An antibody Fv against a RidA family protein

The surface covered by this antibody belonged to a RidA family protein from Microbacterium sp. KSW4-10. It ran along a helix bearing acidic side chains, through the loop that followed, and across to a nearby stretch rich in alanine and glycine.

Target sequence: MERTPVNPVAWSQQMGFHQGEVVSGQERTLYISGQTAMSRDGRPEHEGDLAAQLALATDNLEAVLSEAGMTLANLIRLNVYTTDVDALFPHYGVLAGRLGAAGVAPTTTMLGVARLAIPGQMVELEGTAVA

Starting antibody: VH: DVQLQESGPSLVKPSQTLSLTCSVTGDSITTDRWSWIRKFPGNRLEYMGYVSYRGLTYYNPSLKSRISITRDTSKNQYYLDLNSVTTEDTATYYCANTPKGYWGQGTLVTVSA VL: DIVLTQSPATLSVTPGNSVSLSCRASQSVDKNLHWYQQKSHESPRLLIKFASQSLSGIPSRFSGSGSGTDFTLSINSVETEDFGMYFCQQLYLLPLTFGGGTKLEIK

Co-folded model of the target and the binder:
Amino acid sequence: MERTPVNPVAWSQQMGFHQGEVVSGQERTLYISGQTAMSRDGRPEHEGDLAAQLALATDNLEAVLSEAGMTLANLIRLNVYTTDVDALFPHYGVLAGRLGAAGVAPTTTMLGVARLAIPGQMVELEGTAVA
Amino acid sequence: DVQLQESGPSLVKPSQTLSLTCSVTGDSITTDRWSWIRKFPGNRLEYMGYVSYRGLTYYNPSLKSRISITRDTSKNQYYLDLNSVTTEDTATYYCANTPKGYWGQGTLVTVSA
Amino acid sequence: DIVLTQSPATLSVTPGNSVSLSCRASQSVDKNLHWYQQKSHESPRLLIKFASQSLSGIPSRFSGSGSGTDFTLSINSVETEDFGMYFCQQLYLLPLTFGGGTKLEIK
């Protein structure tokens, strides 16, 4: 399997993501449902605490990856949905630090949304991974 | 300054459970992934598994029916239990955070009748 | 599991000379490969992360290169303190795996 970053412009690399990425010769593709700050028992946690919600959502993303025998390094695509982009940015280092520690810069979209499906949840992570 | 220290018995009888403790100072075990790794005679290293942020675990499939990794966040400690040991489990056991490069000094555990 | 094959198993060198240590993966690990040094009676010490990234506190004579399946640790002008074991580790797929090691010894 081969992954080739595609950057017709350079500015996004300073922000920790590629403009695109070509993937060739993968054997497995993992589509990951949106991950929020849910406990293992399916209970929403950390209401009002966006940093803790992002940390738990990231843990839940990694749990799906590890169940498939993958790591954060296998991410090619990441979508970040939040109810408040301005409130999220000071805490984004929680996720960005873990991606950096894994040496991965997935193609990324961050969007503000009116609400998430589960009341009290303020951030949701959706990913795609390949091996 | 981060330090990891393994503790536990140096001798375990076959068929018993090997139980080790890792005590961590200078960092919190709640914020990252904390691993057990062993080195066999002959210098072969094996990644055994981890416990991570909020207690999520991963176990090497080669050990999955025998291994348990747990933690006590109030003591900043995490633990290894390896069931039904044989002489082939004789190794130096390390606790580690490999992404950050933190390793304990290692503890030799001998499995012998 | 991803098998990491290190060669040579033993490398004898006179201090002051330069050496290269090889790690070959059974399938691509991209750049997700770390290098460790382990001296007698010590714990492993991280030298290089992500194939080629230097670390604070590690002498500049250590450098790494490669991606995919072929990786090299280079030690420019070996010093007497550098003798010991060197391991590679892949962090790309689970379970994480280590190479068998290269022993660097005085010639």

Residues are numbered sequentially along each chain, not by an antibody convention. All structures and effects on binding were computed, and none was measured by experiment. At the outset, the heavy chain faced the target's helix around D59 and E62, while the light chain covered target residues G69 to N74 and A101 to G103.

The first design, carrying heavy-chain L56H and light-chain N32Q, was predicted to outperform the starting antibody. In CDR-H2, histidine kept the leucine's contact with the target's A63 and added a hydrogen bond to S66. In CDR-L1, where asparagine had only grazed the target's A73 and A102, the longer glutamine rested against A73 and bonded to the A102 backbone. Either new bond may have helped, and both edits were carried forward.

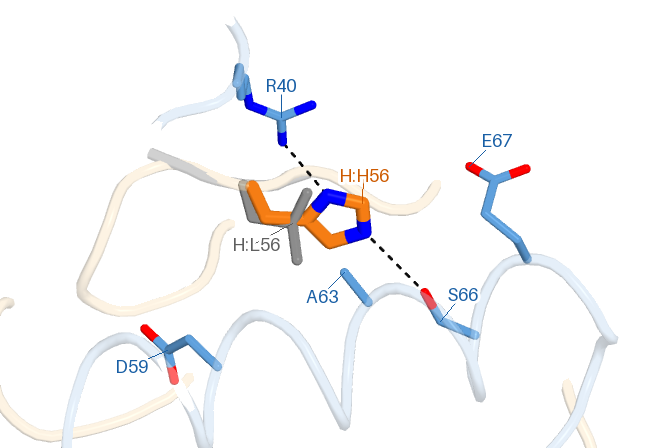
Heavy-chain L56H near the target's D59, A63 and S66, with the old side chain gray, the new one orange and target residues blue. These views use one predicted model apiece and draw its polar contacts as dashes; some don't hold up in repeat predictions, and the text doesn't count them.

Light-chain Y92G, in CDR-L3, sharply decreased the predicted affinity. The tyrosine had lain against the target's A73 and N74 while its backbone bonded to T71. With glycine, the complex could not be modelled reliably, perhaps because the loop lost a large contact surface and became more flexible.

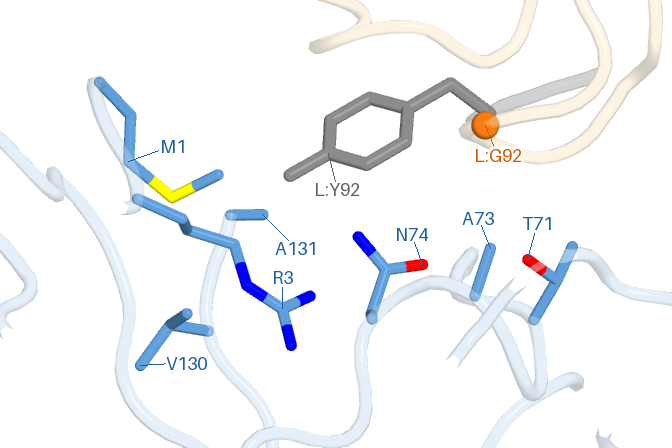
Light-chain Y92G with the target's T71, A73 and N74.

The computed effect of heavy-chain Y53R together with light-chain L94H was negative. Y53 had touched the target's A55, D59 and R98 and bonded to the backbone of A55 and L56. Arginine formed a salt bridge with D59, but lost those bonds and brought positive charge close to R98. Heavy-chain H56 also lost its bond to the target's S66. At light-chain 94, histidine preserved the leucine's contacts with the target's S66, G69 and T71. The arginine was thus the likelier cause, though it was not tested alone.

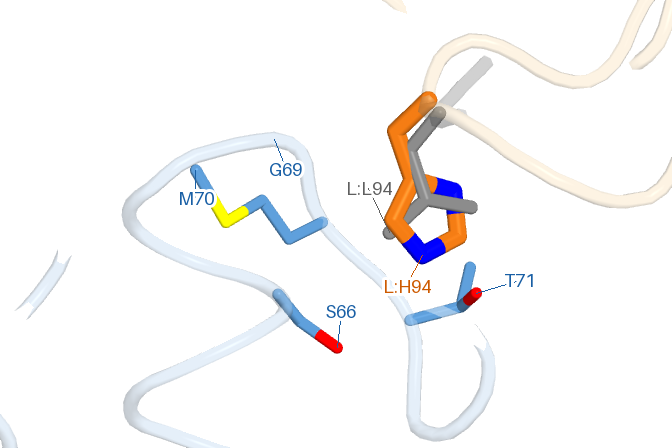
Light-chain L94H with the target's S66, G69, M70 and T71.

Light-chain L93F made the modelled binding worse. Leucine had nestled against the target's M70, whereas the bulkier ring met A131 instead. Light-chain Y92 gained a hydrogen bond to the target's R3, but heavy-chain H56 lost its bond to S66, suggesting that the ring disturbed the fit beyond its own site.

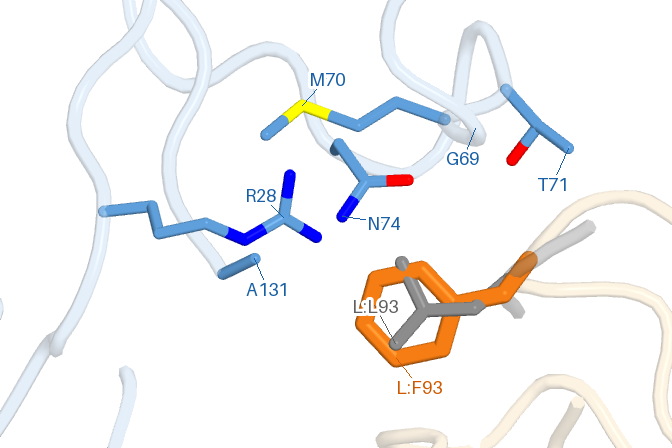
Light-chain L93F with the target's M70, T71 and A131.

The design with light-chain Y92R was predicted to underperform the best design so far. Arginine retained the backbone bond to the target's T71 but not the ring's packing against A73 and N74. A new bond from light-chain S28 to the backbone of the target's M1 apparently did not compensate.

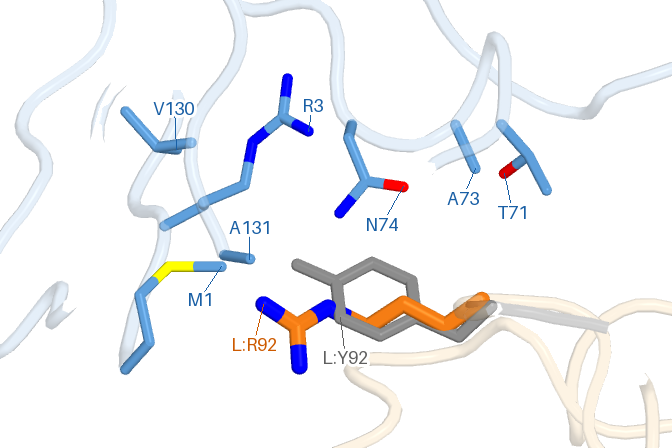
Light-chain Y92R with the target's M1, T71, A73 and N74.

Heavy-chain Y53K lowered the expected affinity. Lysine kept none of the tyrosine's contacts and, like arginine before it, placed a positive charge near the target's R98. Heavy-chain H56 also lost hold of the target's A63 and S66, and light-chain F50 of G103. Repulsion and lost ring contacts could account for both results at heavy-chain 53.

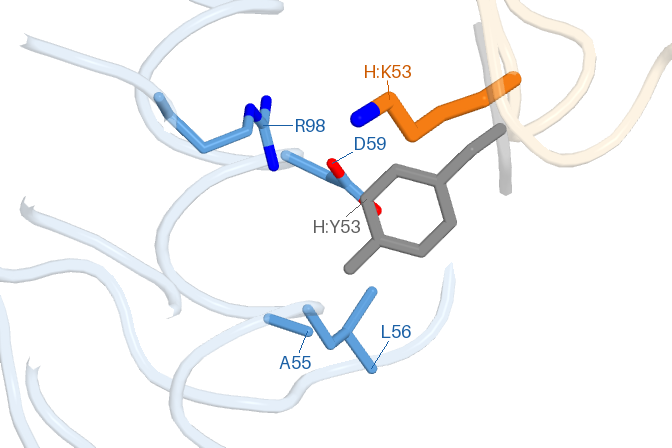
Heavy-chain Y53K with the target's A55, L56, D59 and R98.

The predicted effect of light-chain L91S on binding was positive. Leucine had scarcely reached the target's T71, but with serine this CDR-L3 position formed a backbone hydrogen bond to it. Since the bond came from the main chain, the smaller side chain may simply have let the loop settle closer. The edit was kept.

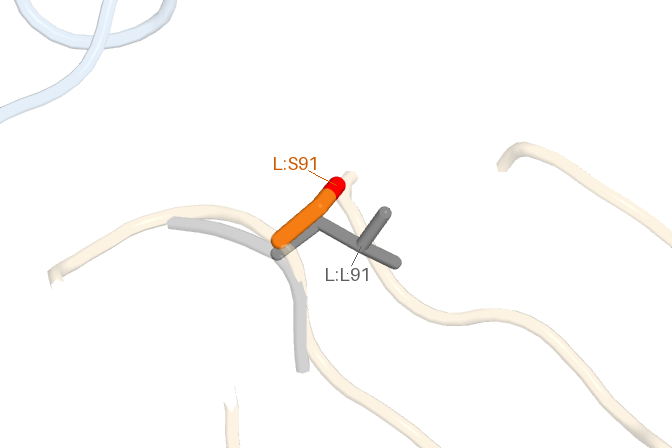
Light-chain L91S, with no target residue close enough to be drawn.

With light-chain Y92Q, the antibody was expected to bind less well. The backbone bond to the target's T71 survived, but the packing against A73 and N74 disappeared. Glutamine is neutral, so the similar result with arginine probably reflected the missing ring more than the added charge.

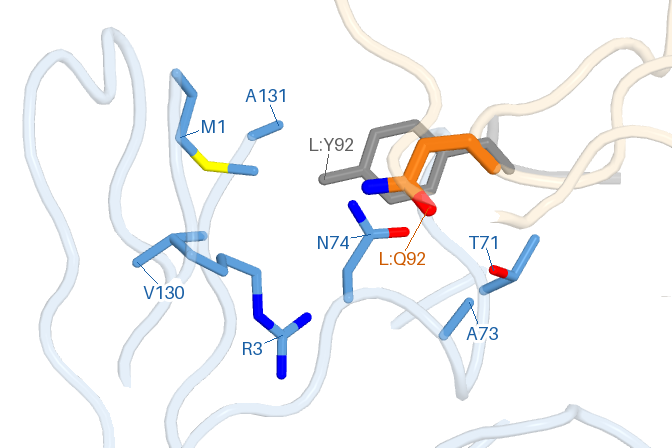
Light-chain Y92Q with the target's T71, A73 and N74.

A design bearing heavy-chain P99T roughly matched the best design so far in computed binding. The CDR-H3 proline had made no lasting contact, and threonine reached the target's A101. This small addition seemed to count for little, and proline was retained.

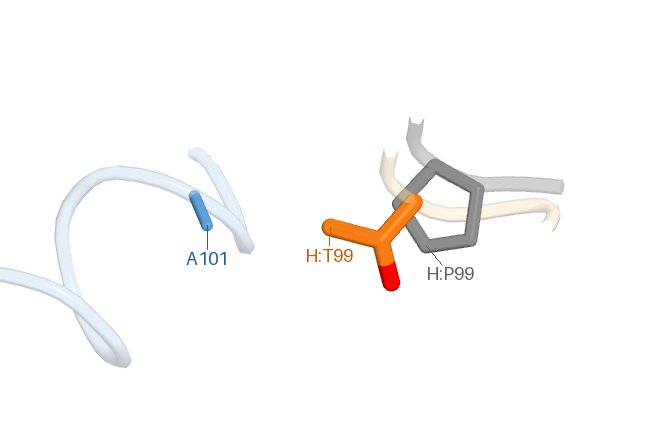
Heavy-chain P99T with the target's A101.

Together, light-chain F50H and L93P greatly reduced the predicted affinity. F50, in CDR-L2, had covered the target's A102 and G103, and L93 had contacted M70. The variant gave no dependable binding arrangement to inspect. Histidine is more polar than phenylalanine and proline restricts the backbone, so either edit could have been responsible.

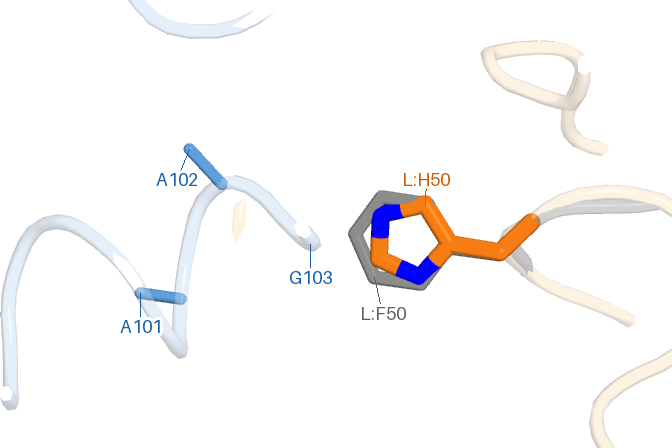
Light-chain F50H, laid onto the earlier design's pose, with the target's A101, A102 and G103.

The modelled effect of heavy-chain Y50F was about neutral. Both rings only brushed the target's S66, so the hydroxyl appeared to contribute little in this setting. Tyrosine stayed.

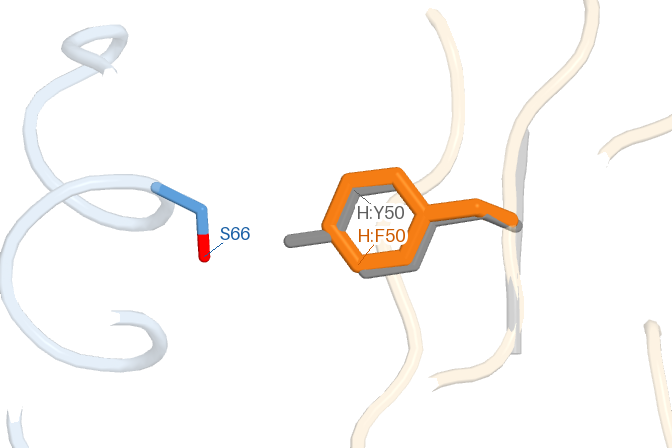
Heavy-chain Y50F with the target's S66.

Heavy-chain R54S improved the predicted binding. In the best design so far, arginine had formed a salt bridge with the target's E45 and leaned on L56 and D59. Serine gave up the bridge but sat against D59, bonding to it through both side chain and backbone. Nearby, heavy-chain Y50 gained a hydrogen bond to the target's S66, heavy-chain G55 made a backbone bond to R40, and heavy-chain H56 came against R40. The short residue plausibly allowed all of CDR-H2 to fit more snugly, and the edit was carried forward.

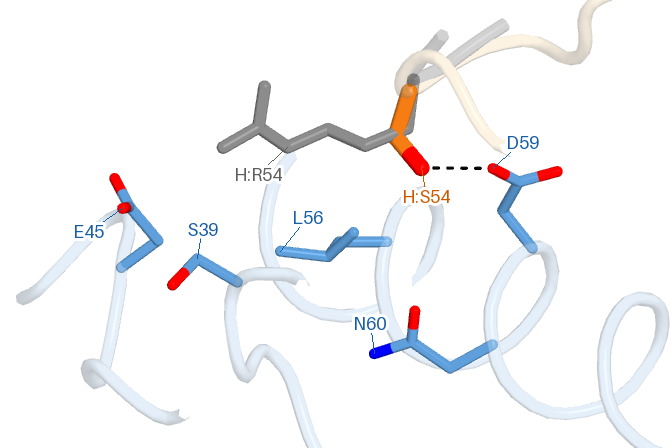
Heavy-chain R54S with the target's E45, L56, D59 and N60.

The design carrying light-chain Y92F fell far below the best design so far in predicted binding. By this stage the tyrosine also made a hydrogen bond to the target's N74. Phenylalanine kept the backbone bond to T71 and touched N74 and M1, but lost that hydrogen bond and the contact with A73. The hydroxyl may have held the ring in place, although the contacts did not fully explain so large a drop.

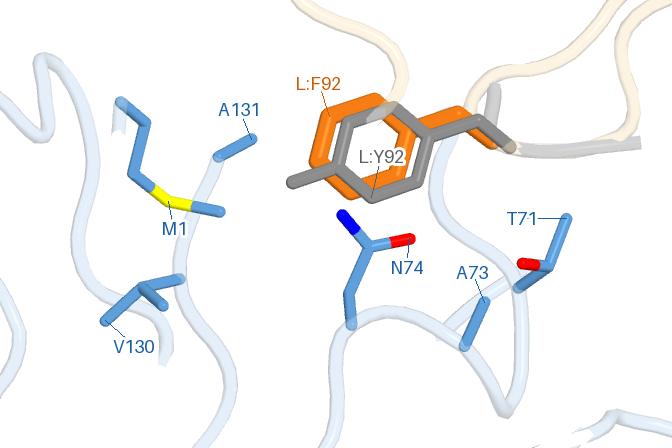
Light-chain Y92F with the target's M1, T71, A73 and N74.

Heavy-chain G101A left the computed affinity essentially unchanged. Neither residue engaged the target consistently from this CDR-H3 position, so the extra methyl group presumably had nothing to act on. It was not kept.

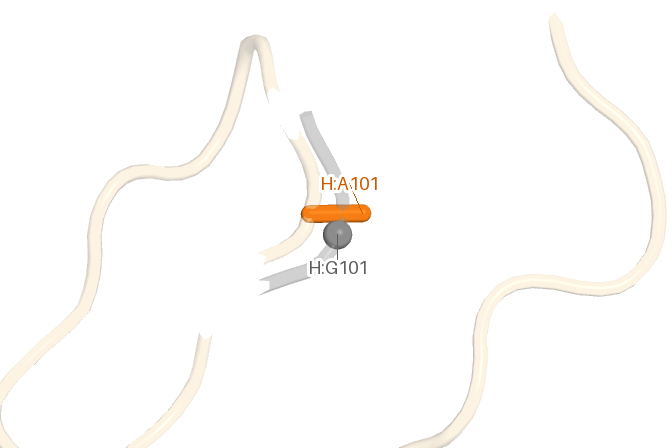
Heavy-chain G101A, with no target residue near enough to be drawn.

The predicted effect of light-chain F50I combined with light-chain Y92R was negative. Isoleucine only skimmed the target's A102 and G103, which phenylalanine had covered. Arginine kept the backbone bond to T71 but lost the tyrosine's other contacts with A73 and N74. Because Y92R had already been unfavorable alone, the isoleucine's share remained uncertain.

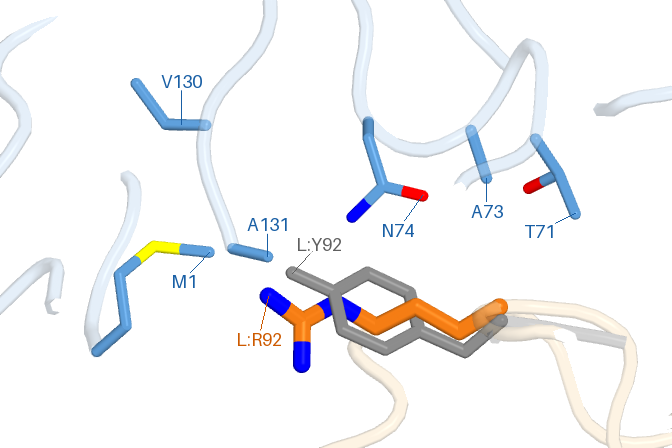
Light-chain Y92R with the target's T71, A73 and N74.

The best design overall combined heavy-chain R54S and L56H with light-chain N32Q and L91S. It was predicted to bind far better than the starting antibody, and its interface was modelled with confidence.

Final antibody: VH: DVQLQESGPSLVKPSQTLSLTCSVTGDSITTDRWSWIRKFPGNRLEYMGYVSYSGHTYYNPSLKSRISITRDTSKNQYYLDLNSVTTEDTATYYCANTPKGYWGQGTLVTVSA VL: DIVLTQSPATLSVTPGNSVSLSCRASQSVDKQLHWYQQKSHESPRLLIKFASQSLSGIPSRFSGSGSGTDFTLSINSVETEDFGMYFCQQSYLLPLTFGGGTKLEIK

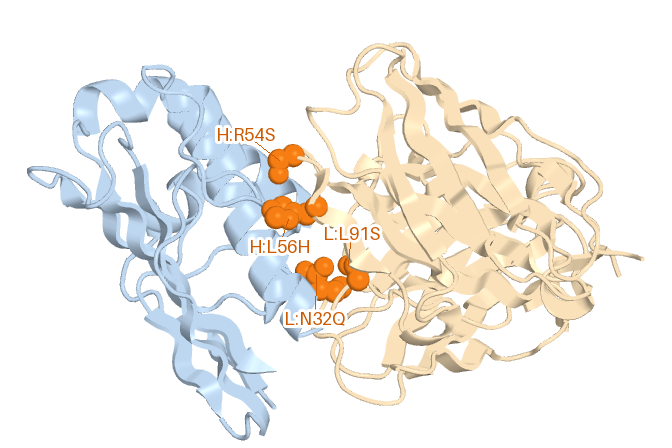
The whole final complex, with the target pale blue, the antibody pale orange and the side chains that differ from the start as orange spheres.

Along the target's acidic helix, the predictions favored mostly neutral hydrogen-bonding residues. Heavy-chain S52 and S54 bonded to the target's D59, heavy-chain H56 to N60 and heavy-chain Y50 to S66, while heavy-chain R33 supplied a salt bridge to E62. Heavy-chain 54 was better served by serine than by arginine, and heavy-chain 53 suited a tyrosine spanning the target's D59 and R98. Positive charge at that position was best avoided, probably because R98 lay so close.

Across the neighboring loops, the predictions favored backbone hydrogen bonds supported by close packing. Light-chain S91 and Y92 bonded to the target's T71, light-chain L94 to G69 and light-chain Q32 to A102. The preferred design kept light-chain L93 against the target's M70, where a bulkier ring fared worse, and light-chain F50 over A102 and G103, though that residue was never changed alone. The two CDR-H3 edits made little difference. The clearest preference was for tyrosine at light-chain 92, offering both a ring and a hydroxyl to the target's A73 and N74, since every replacement tried there weakened the predicted binding.